The target is a DUF2642 domain-containing protein from Bacillus: MSNEQVNLFSIIDAYVYQSFSSIIGEMVVVQTTQGSLRGVLKTVMPDHLVVEISNRPFYIRTTEVVWVSPE

The starting binder is an antibody Fv: VH: QVQLQESGPGLVKPSETLSLTCSISGVSIDGYLLSWIRQSPGKGLEWIGYILGSGGTKYNPSLKSRLTISVDTSKNQFSLKITSVTAADTAVYYCASDSIFDDDYPNYWGQGTPVTVSS VL: EIVLTQSPATLSVSPGGRASLSCRASQSVEDFLSWYQQKPGQAPRLVIYGASKRATDISPRFSGSRSGTDFNLTISRMQSGDFAVYFCQQTFQNPETFGQGTKLEIK

Folding the sequences together gives this model.
């Protein structure tokens, strides 16, 4: 994916997107505004993450993500 | 050893509320996705819904208007309520748990408890 | 709602033989498909999750596979404890759904 496809209007957004993309496939903890979730980071999109939790896809809006930490 | 056990009345009158509790031993409920499933000869296995230890719920749309799943972490229990029951709610009810923190995906089921809806 | 259609309804296999059970989803469930074993009077037991990953303490004689919306469970070198009813379950979309089951019986 090229940097142009990230649709970057903010340097912070570019770094966040790049960091999430580098850990696709890993077990992560996702801190959301509503609580913490743990699962495999499956997909990173500009508007949401997909995390596989207990053999189920969870779609988490990026606006609700506080941080993501690989295990 | 993780064990789940359903408890509650086996006979419920029509129009009343079916209420079941699942007790979990051996682990803390917090790290689990907690499900209710029922099984009957007419419908086979039917997913009722789940609750995360953090409190988020998902319900089968066919039951949603009559359904409450809740968790009590201090007792390490979660519960099922189905209001306004009919004969169609007669089934064996199972509780089940899926780990959300182990990489080998532990899955546990209770033994099942039969519930009959009858006058 | 996603319908899971299992075939055959009943499959007869000799001890030591090989069984192949099919589950077809009415639309894509990606790899969010599990297989359960259920013996009379018992709760279902998870055998395969994620279409192909074996659950804890499940013999490598059990193998799961996916081709599009078609899923298979294969059991090699059938043992007496493998004769049971098998269900598939999709956990991709609400409501989660189960197949109607395949009875695997001794020939």
């Amino acid at each position: 994916m090229s940097n142009e496809q990230v649709n970057l209007f903010s340097i912070i957004d570019a770094y966040v997107y790049q960091s999430f993309s580098s850990i696709i496939g890993e077990m992560v903890v996702v801190q959301t505004t509503q609580g913490s979730l743990r699962g495999v980071l499956k997909t990173v999109m500009p508007d949401h993450l997909v995390v596989e939790i207990s053999n189920r896809p969870f779609y988490i809006r990026t606006t609700e993500v506080v941080w993501v930490s690989p295990e | 050893q993780v064990q789940l056990q359903e408890s509650g009345p086996g006979l419920v009158k029509p129009s009343e509320t079916l209420s079941l509790t699942c007790s979990i031993s051996g682990v803390s409920i917090d790290g689990y996705l907690l499900s209710w499933i029922r099984q009957s000869p007419g419908k086979g296995l039917e997913w009722i819904g789940y609750i995360l230890g953090s409190g988020g719920t998902k319900y089968n749309p066919s039951l949603k208007s009559r359904l409450t799943i809740s968790v009590d972490t201090s007792k390490n229990q979660f519960s099922l309520k189905i209001t306004s029951v009919t004969a169609a709610d007669t089934a064996v009810y199972y509780c089940a748990s899926d780990s959300i923190f182990d990489d080998d995906y532990p899955n546990y089921w209770g033994q099942g408890t039969p519930v009959t809806v009858s006058s | 709602e996603i319908v899971l259609t299992q075939s055959p309804a009943t499959l007869s296999v000799s001890p030591g033989g090989r069984a192949s059970l099919s589950c077809r989803a009415s639309q894509s469930v990606e790899d969010f498909l599990s297989w359960y074993q259920q013996k009379p009077g018992q709760a279902p037991r998870l055998v395969i999750y994620g279409a192909s990953k074996r659950a804890t303490d499940i013999s490598p004689r059990f193998s799961g596979s996916r081709s599009g919306t078609d899923f298979n469970l294969t059991i090699s070198r059938m043992q007496s404890g493998d004769f049971a009813v098998y269900f598939c379950q999709q956990t991709f979309q609400n409501p989660e759904t189960f197949g109607q089951g395949t009875k695997l019986e001794i020939k």

The site centers on the target's stretch from Glu52 to Tyr59, where a loop at Ser54 and Asn55 links two strands, with Arg38 nearby. The antibody's heavy chain (HC) meets Arg38, Ile53, Ser54 and Phe58, its light chain (LC) meets Glu52 and Pro57, and both reach Asn55 and Arg56. Numbering runs sequentially along each chain, and residues without an HC or LC tag belong to the target.

None of these antibodies has been made or tested, so every structure and binding effect is a prediction. Each mutant is built from and compared with the baseline, the best design so far.

True or false: does LC Phe92Val loosen binding? False; predicted binding is roughly equal. The phenylalanine in CDR-L3 rests against Pro57, whereas the smaller valine only grazes it. Rings often stack well on proline, but this pairing seems dispensable. The starting design remains the baseline.

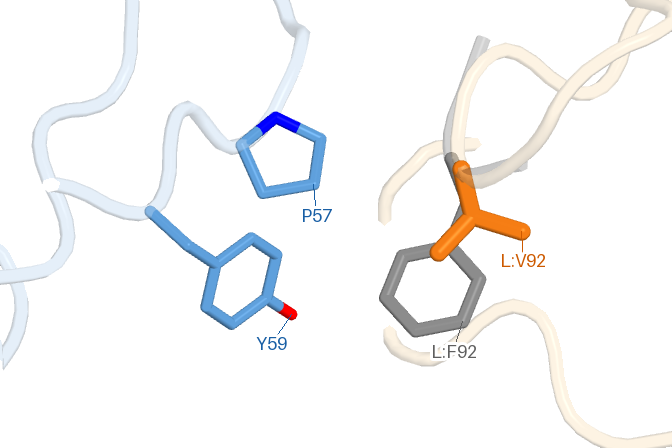
LC Phe92Val, with the old side chain in gray, the new one in orange and target Pro57 and Tyr59 in blue. These views use one predicted model apiece and draw its polar contacts as dashes; some don't hold up in repeat predictions, and the text doesn't count them.

Is it true that a mutant with HC Tyr50Phe, HC Leu52Tyr and LC Phe32Val binds about as well as the baseline? No, it is predicted to bind worse. In the baseline, both HC residues lie against Phe58, HC Tyr50 also meets Arg56, and LC Phe32 spans Glu52, Asn55, Arg56 and Pro57. The mutant cannot be placed reliably on the target, and this result alone cannot single out a culprit. All three mutations are dropped.

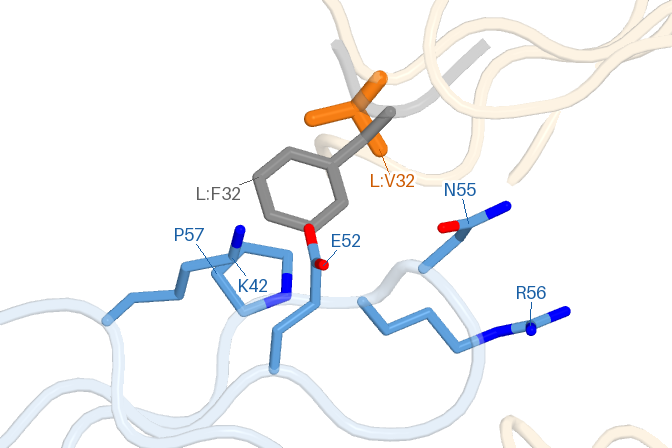
LC Phe32Val beside target Lys42, Glu52, Asn55, Arg56 and Pro57.

What happens to binding if we go with HC Asp98Asn? Very little, according to the prediction, so the baseline stands. This CDR-H3 residue keeps its contact with Ser54, but the neutral amide gives up the salt bridge to Arg56. That bridge appears expendable here, perhaps because LC Glu96 also offers the arginine a negative charge.

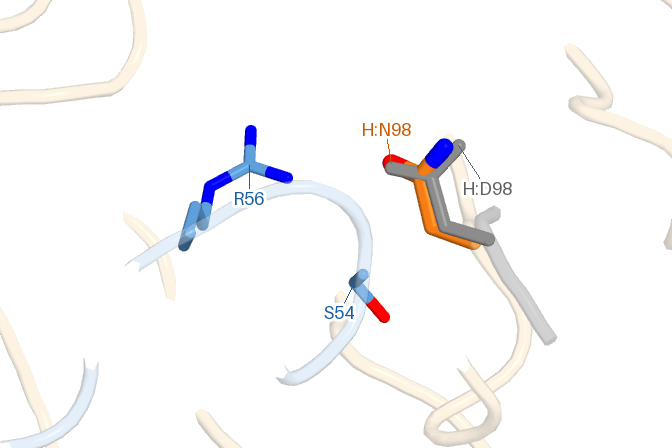
HC Asp98Asn with target Ser54 and Arg56.

Do HC Tyr105Ser, LC Phe32Ser and LC Thr91Pro together give better affinity? No, predicted affinity is poorer, and the set is discarded. In the baseline, HC Tyr105 hydrogen-bonds to the Ser54 backbone, LC Thr91 bonds to the backbone and side chain of Asn55, and LC Phe32 covers the adjoining surface. The mutant has no dependable bound structure. Removing two rings and the threonine hydroxyl plausibly loosens the hold on the loop, though the effects cannot be separated.

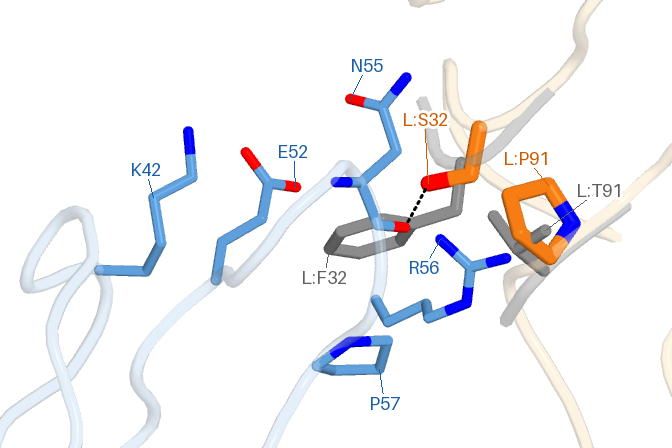
LC Phe32Ser and LC Thr91Pro near target Glu52, Asn55, Arg56 and Pro57.

True or false: does the HC Ser35Gln mutant bind less tightly than the baseline? False; the two are computed to be about level. The serine in CDR-H1 hardly reaches Arg56, while the longer glutamine hydrogen-bonds to it. A new bond may only repay the cost of taking polar groups out of water. The serine stays.

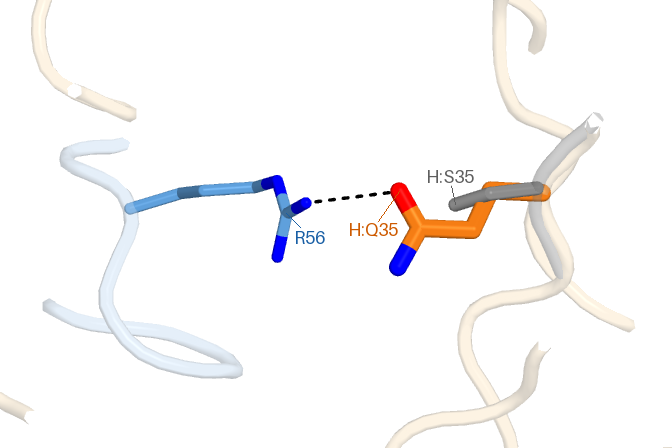
HC Ser35Gln next to target Arg56.

Is it true that LC Phe32Ile alone leaves binding about the same? No, modelled binding is worse, and the phenylalanine is kept. Its flat ring in CDR-L1 lies across Glu52, Asn55, Arg56 and Pro57, while the isoleucine mutant finds no convincing placement. Since isoleucine is also hydrophobic, the ring's size and shape probably matter. That fits the earlier mutants carrying valine or serine here.

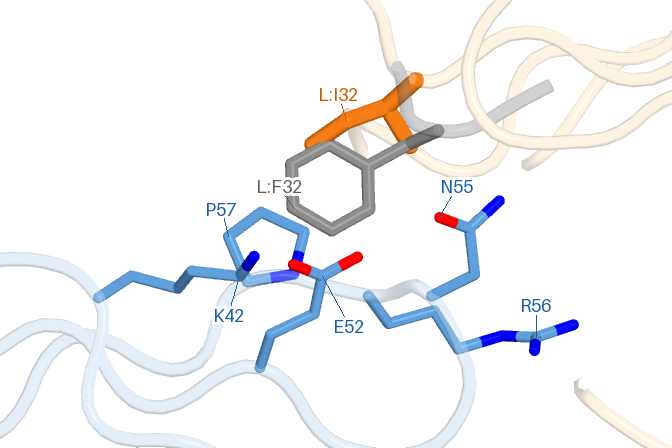
LC Phe32Ile among target Lys42, Glu52, Asn55, Arg56 and Pro57.

What does HC Ile100Leu do to binding? Nothing much; the prediction is roughly unchanged, and we keep the baseline. Isoleucine in CDR-H3 sits against Ile53, whereas leucine brushes Arg38, Ile53 and Ser54. The exact fit of a greasy side chain seems to count for little here.

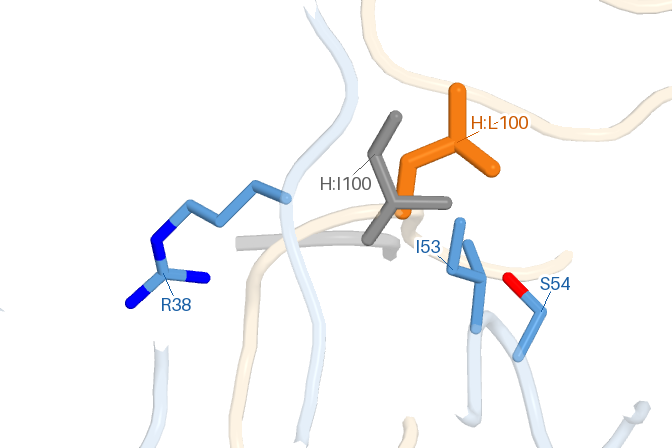
HC Ile100Leu with target Arg38, Ile53 and Ser54.

Does combining HC Leu52Ile, HC Asp102Leu and LC Phe92Pro raise affinity? No, expected affinity falls, so none is retained. Originally HC Leu52 leans on Phe58, HC Asp102 skims Arg38 and LC Phe92 meets Pro57. The mutant's position is too uncertain to read new contacts from. Proline could distort CDR-L3, or isoleucine's branching could fit Phe58 poorly, but both ideas are guesses.

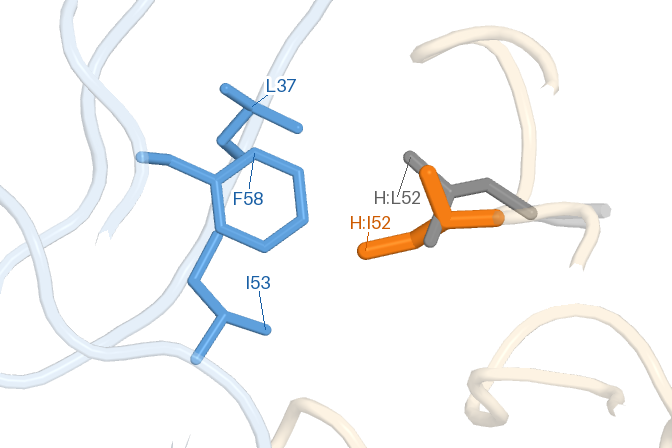
HC Leu52Ile near target Leu37, Ile53 and Phe58.

True or false: does HC Ile100Asp weaken binding? False; it is predicted to bind more tightly and becomes the baseline. Where isoleucine simply touched Ile53, aspartate also reaches Met27, hydrogen-bonds to the Ser54 backbone and uses its own backbone to bond with Arg38. Leucine made no real difference here, so the likely advantage is a short polar side chain that can satisfy the loop's exposed backbone.

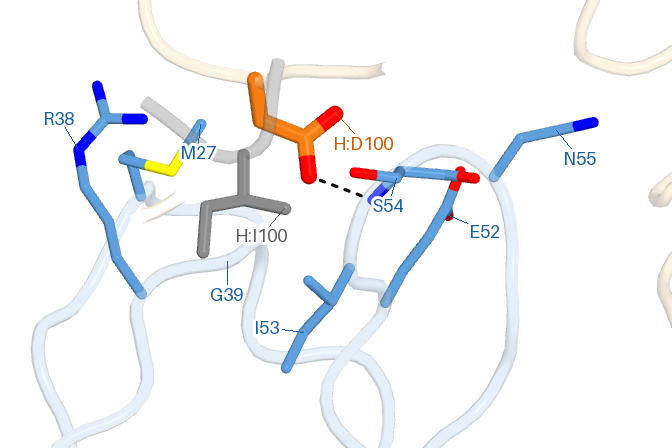
HC Ile100Asp amid target residues including Met27, Arg38, Ile53 and Ser54.

Is it true that the LC Glu96Ile mutant roughly matches this baseline? No, its predicted binding is far worse, and it is rejected. The glutamate in CDR-L3 forms a salt bridge with Arg56; with isoleucine, no trustworthy complex emerges. A hydrocarbon cannot balance the arginine's charge, which probably explains the loss. Compare the tolerated HC Asp98Asn: acids contacting the same arginine need not be equally important.

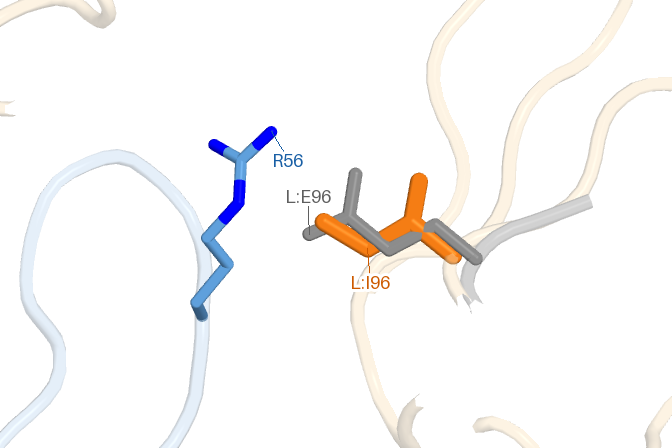
LC Glu96Ile with target Arg56, the mutant overlaid on the earlier design's pose.

What happens if we try HC Pro106His? Computed binding improves, and the mutation is carried forward. Neither residue at this CDR-H3 position makes lasting contact with the target. Elsewhere, the HC Asp98 backbone gains a hydrogen bond to Ser54, while HC Asp100 stops resting on Ile53, HC Tyr105 loses its bond to Ser54 and LC Gly50 loses its bond to Asn55. Replacing proline may let the CDR settle differently, but the contacts do not explain the gain.

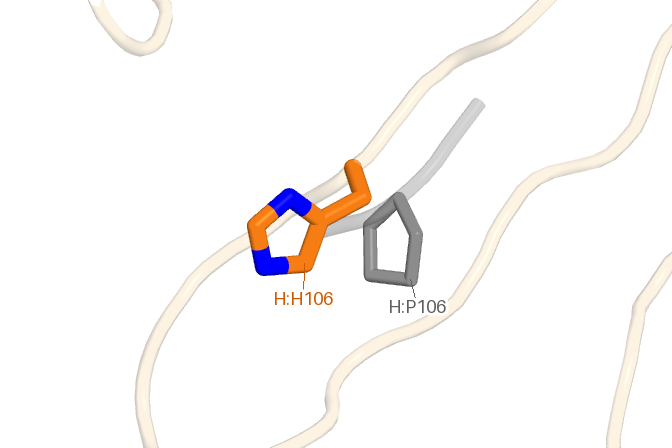
HC Pro106His, with no target residue close enough to draw.

Does LC Ser34Tyr give better affinity than the baseline has? No, modelled affinity is poorer, so the serine remains. Serine hydrogen-bonds to Asn55; tyrosine presses against that residue and bonds to Arg56 and the Ser54 backbone instead. Other bonds to the loop appear, but HC Asp100 loses a bond to Ser54 and HC Asp98 loses its bridge to Arg56. The bulky ring may disturb its neighbors, although the contacts alone give no clear verdict.

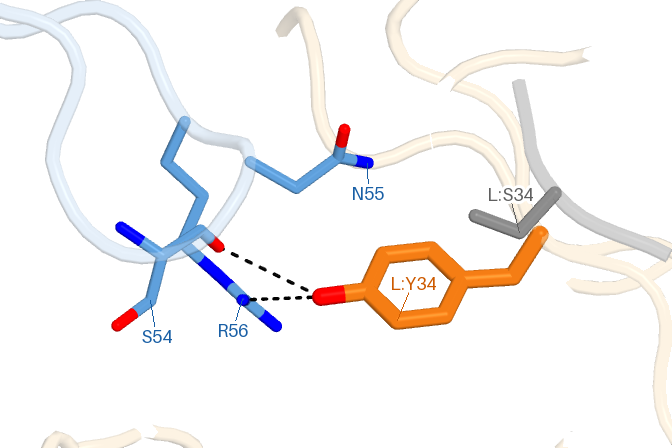
LC Ser34Tyr beside target Ser54, Asn55 and Arg56.

True or false: do HC Tyr50Phe, HC Ser99Lys and HC Phe101Leu together loosen binding? False; predicted binding is about equal, and the baseline holds. HC Phe50 still meets Arg56 and Phe58, suggesting the tyrosine hydroxyl is optional. HC Lys99 stays marginal like the serine, and HC Leu101 loses an already faint touch on Arg38. Hydrogen bonds around Ser54 and Asn55 shuffle with no evident net benefit.

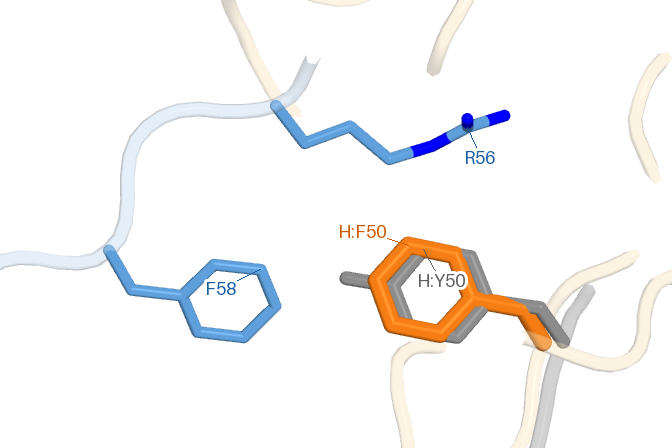
HC Tyr50Phe with target Arg56 and Phe58.

Is it true that HC Asp100Ile, HC Phe101Arg and LC Glu96Asp together leave binding about where it is? No, the mutant is predicted to bind far worse and is set aside. HC Ile100 trades the aspartate's hydrogen bonds to Ser54 for contact with Ile53, and HC Arg101 puts a positive charge near Arg38, which the phenylalanine only grazed. The shorter LC Asp96 still bridges to Arg56, but HC Asp98 no longer does, and LC Phe92 leaves Pro57. Lost bonds, repulsion and a shifted fit could all contribute.

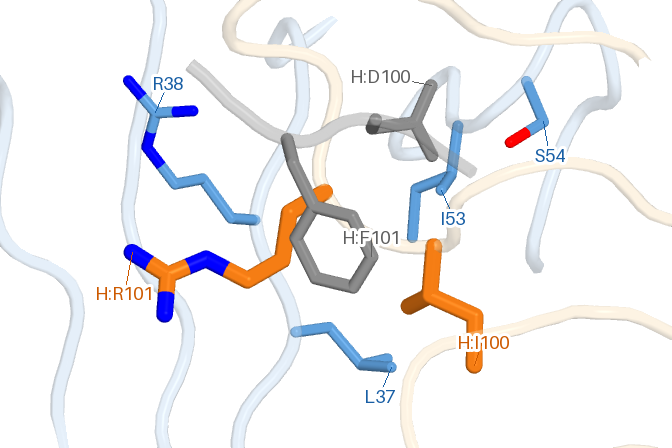
HC Asp100Ile and HC Phe101Arg near target Leu37, Arg38, Ile53 and Ser54, with the old binder overlaid on the new pose.

What becomes of binding with HC Ser54Arg? It is expected to stay much the same, and the mutation is not adopted. This CDR-H2 serine lies at the fringe of the interface, just skimming target Gln34, Gly35 and Ser36. Arginine finds no stable partner on the target, so its charge presumably goes unused.

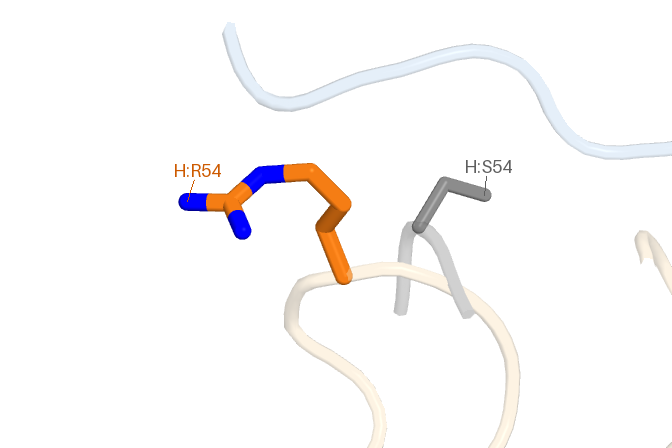
HC Ser54Arg, with the old binder overlaid on the new pose and no target residue near enough to draw.

Do HC Lys58Gly, HC Tyr105Leu and LC Phe32Tyr together improve affinity? Yes, predicted affinity is better, and all three are kept. LC Tyr32 preserves the ring's contacts and adds a hydrogen bond to Glu52. HC Leu105 stays against Ser54 but gives up Asn55, and HC position 58 has no persistent contact before or after. Meanwhile, LC Thr91 regains a bond to Asn55 and HC Tyr50 leaves Arg56. The new hydroxyl is an appealing explanation, but no mutant isolates it.

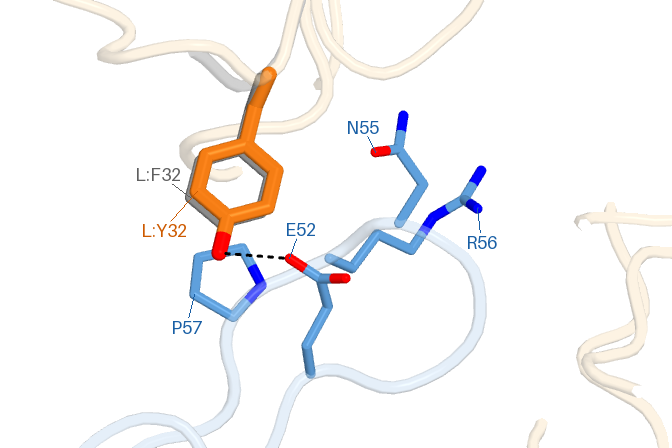
LC Phe32Tyr with target Glu52, Asn55, Arg56 and Pro57.

The best design overall carries HC Lys58Gly, HC Ile100Asp, HC Tyr105Leu, HC Pro106His and LC Phe32Tyr. It is predicted to bind far better than the starting antibody, with moderate confidence in the modelled interface.

Its sequence is: VH: QVQLQESGPGLVKPSETLSLTCSISGVSIDGYLLSWIRQSPGKGLEWIGYILGSGGTGYNPSLKSRLTISVDTSKNQFSLKITSVTAADTAVYYCASDSDFDDDLHNYWGQGTPVTVSS VL: EIVLTQSPATLSVSPGGRASLSCRASQSVEDYLSWYQQKPGQAPRLVIYGASKRATDISPRFSGSRSGTDFNLTISRMQSGDFAVYFCQQTFQNPETFGQGTKLEIK

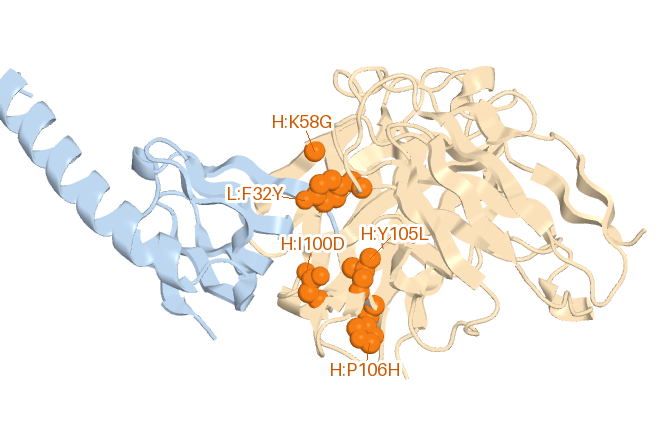
The whole final complex, with the target in pale blue, the binder in pale orange and the side chains that differ from the start as orange spheres.

For this target, the predictions favor a binder that surrounds the stretch from Glu52 to Phe58. The clearest preferences are a glutamate at LC 96 to pair with Arg56, an aromatic ring at LC 32 to cover Glu52 and Asn55 through Pro57, and an aspartate at HC 100 to hydrogen-bond with Ser54. Histidine is favored over proline at HC 106, apparently for indirect reasons. Small hydroxyl-bearing residues, LC Ser34 and LC Thr91, hold Asn55 in the final model, while HC Leu33, HC Tyr50 and HC Leu52 give Phe58 a hydrophobic surface.

The predictions tolerate some variation at HC 35, HC 54, HC 98 and LC 92. They disfavor a hydrophobic replacement for LC Glu96, losing the ring at LC 32 and a bulky ring at LC 34. A positive charge next to Arg38 and prolines at LC 91 or LC 92 also look risky, though those appear only alongside other mutations.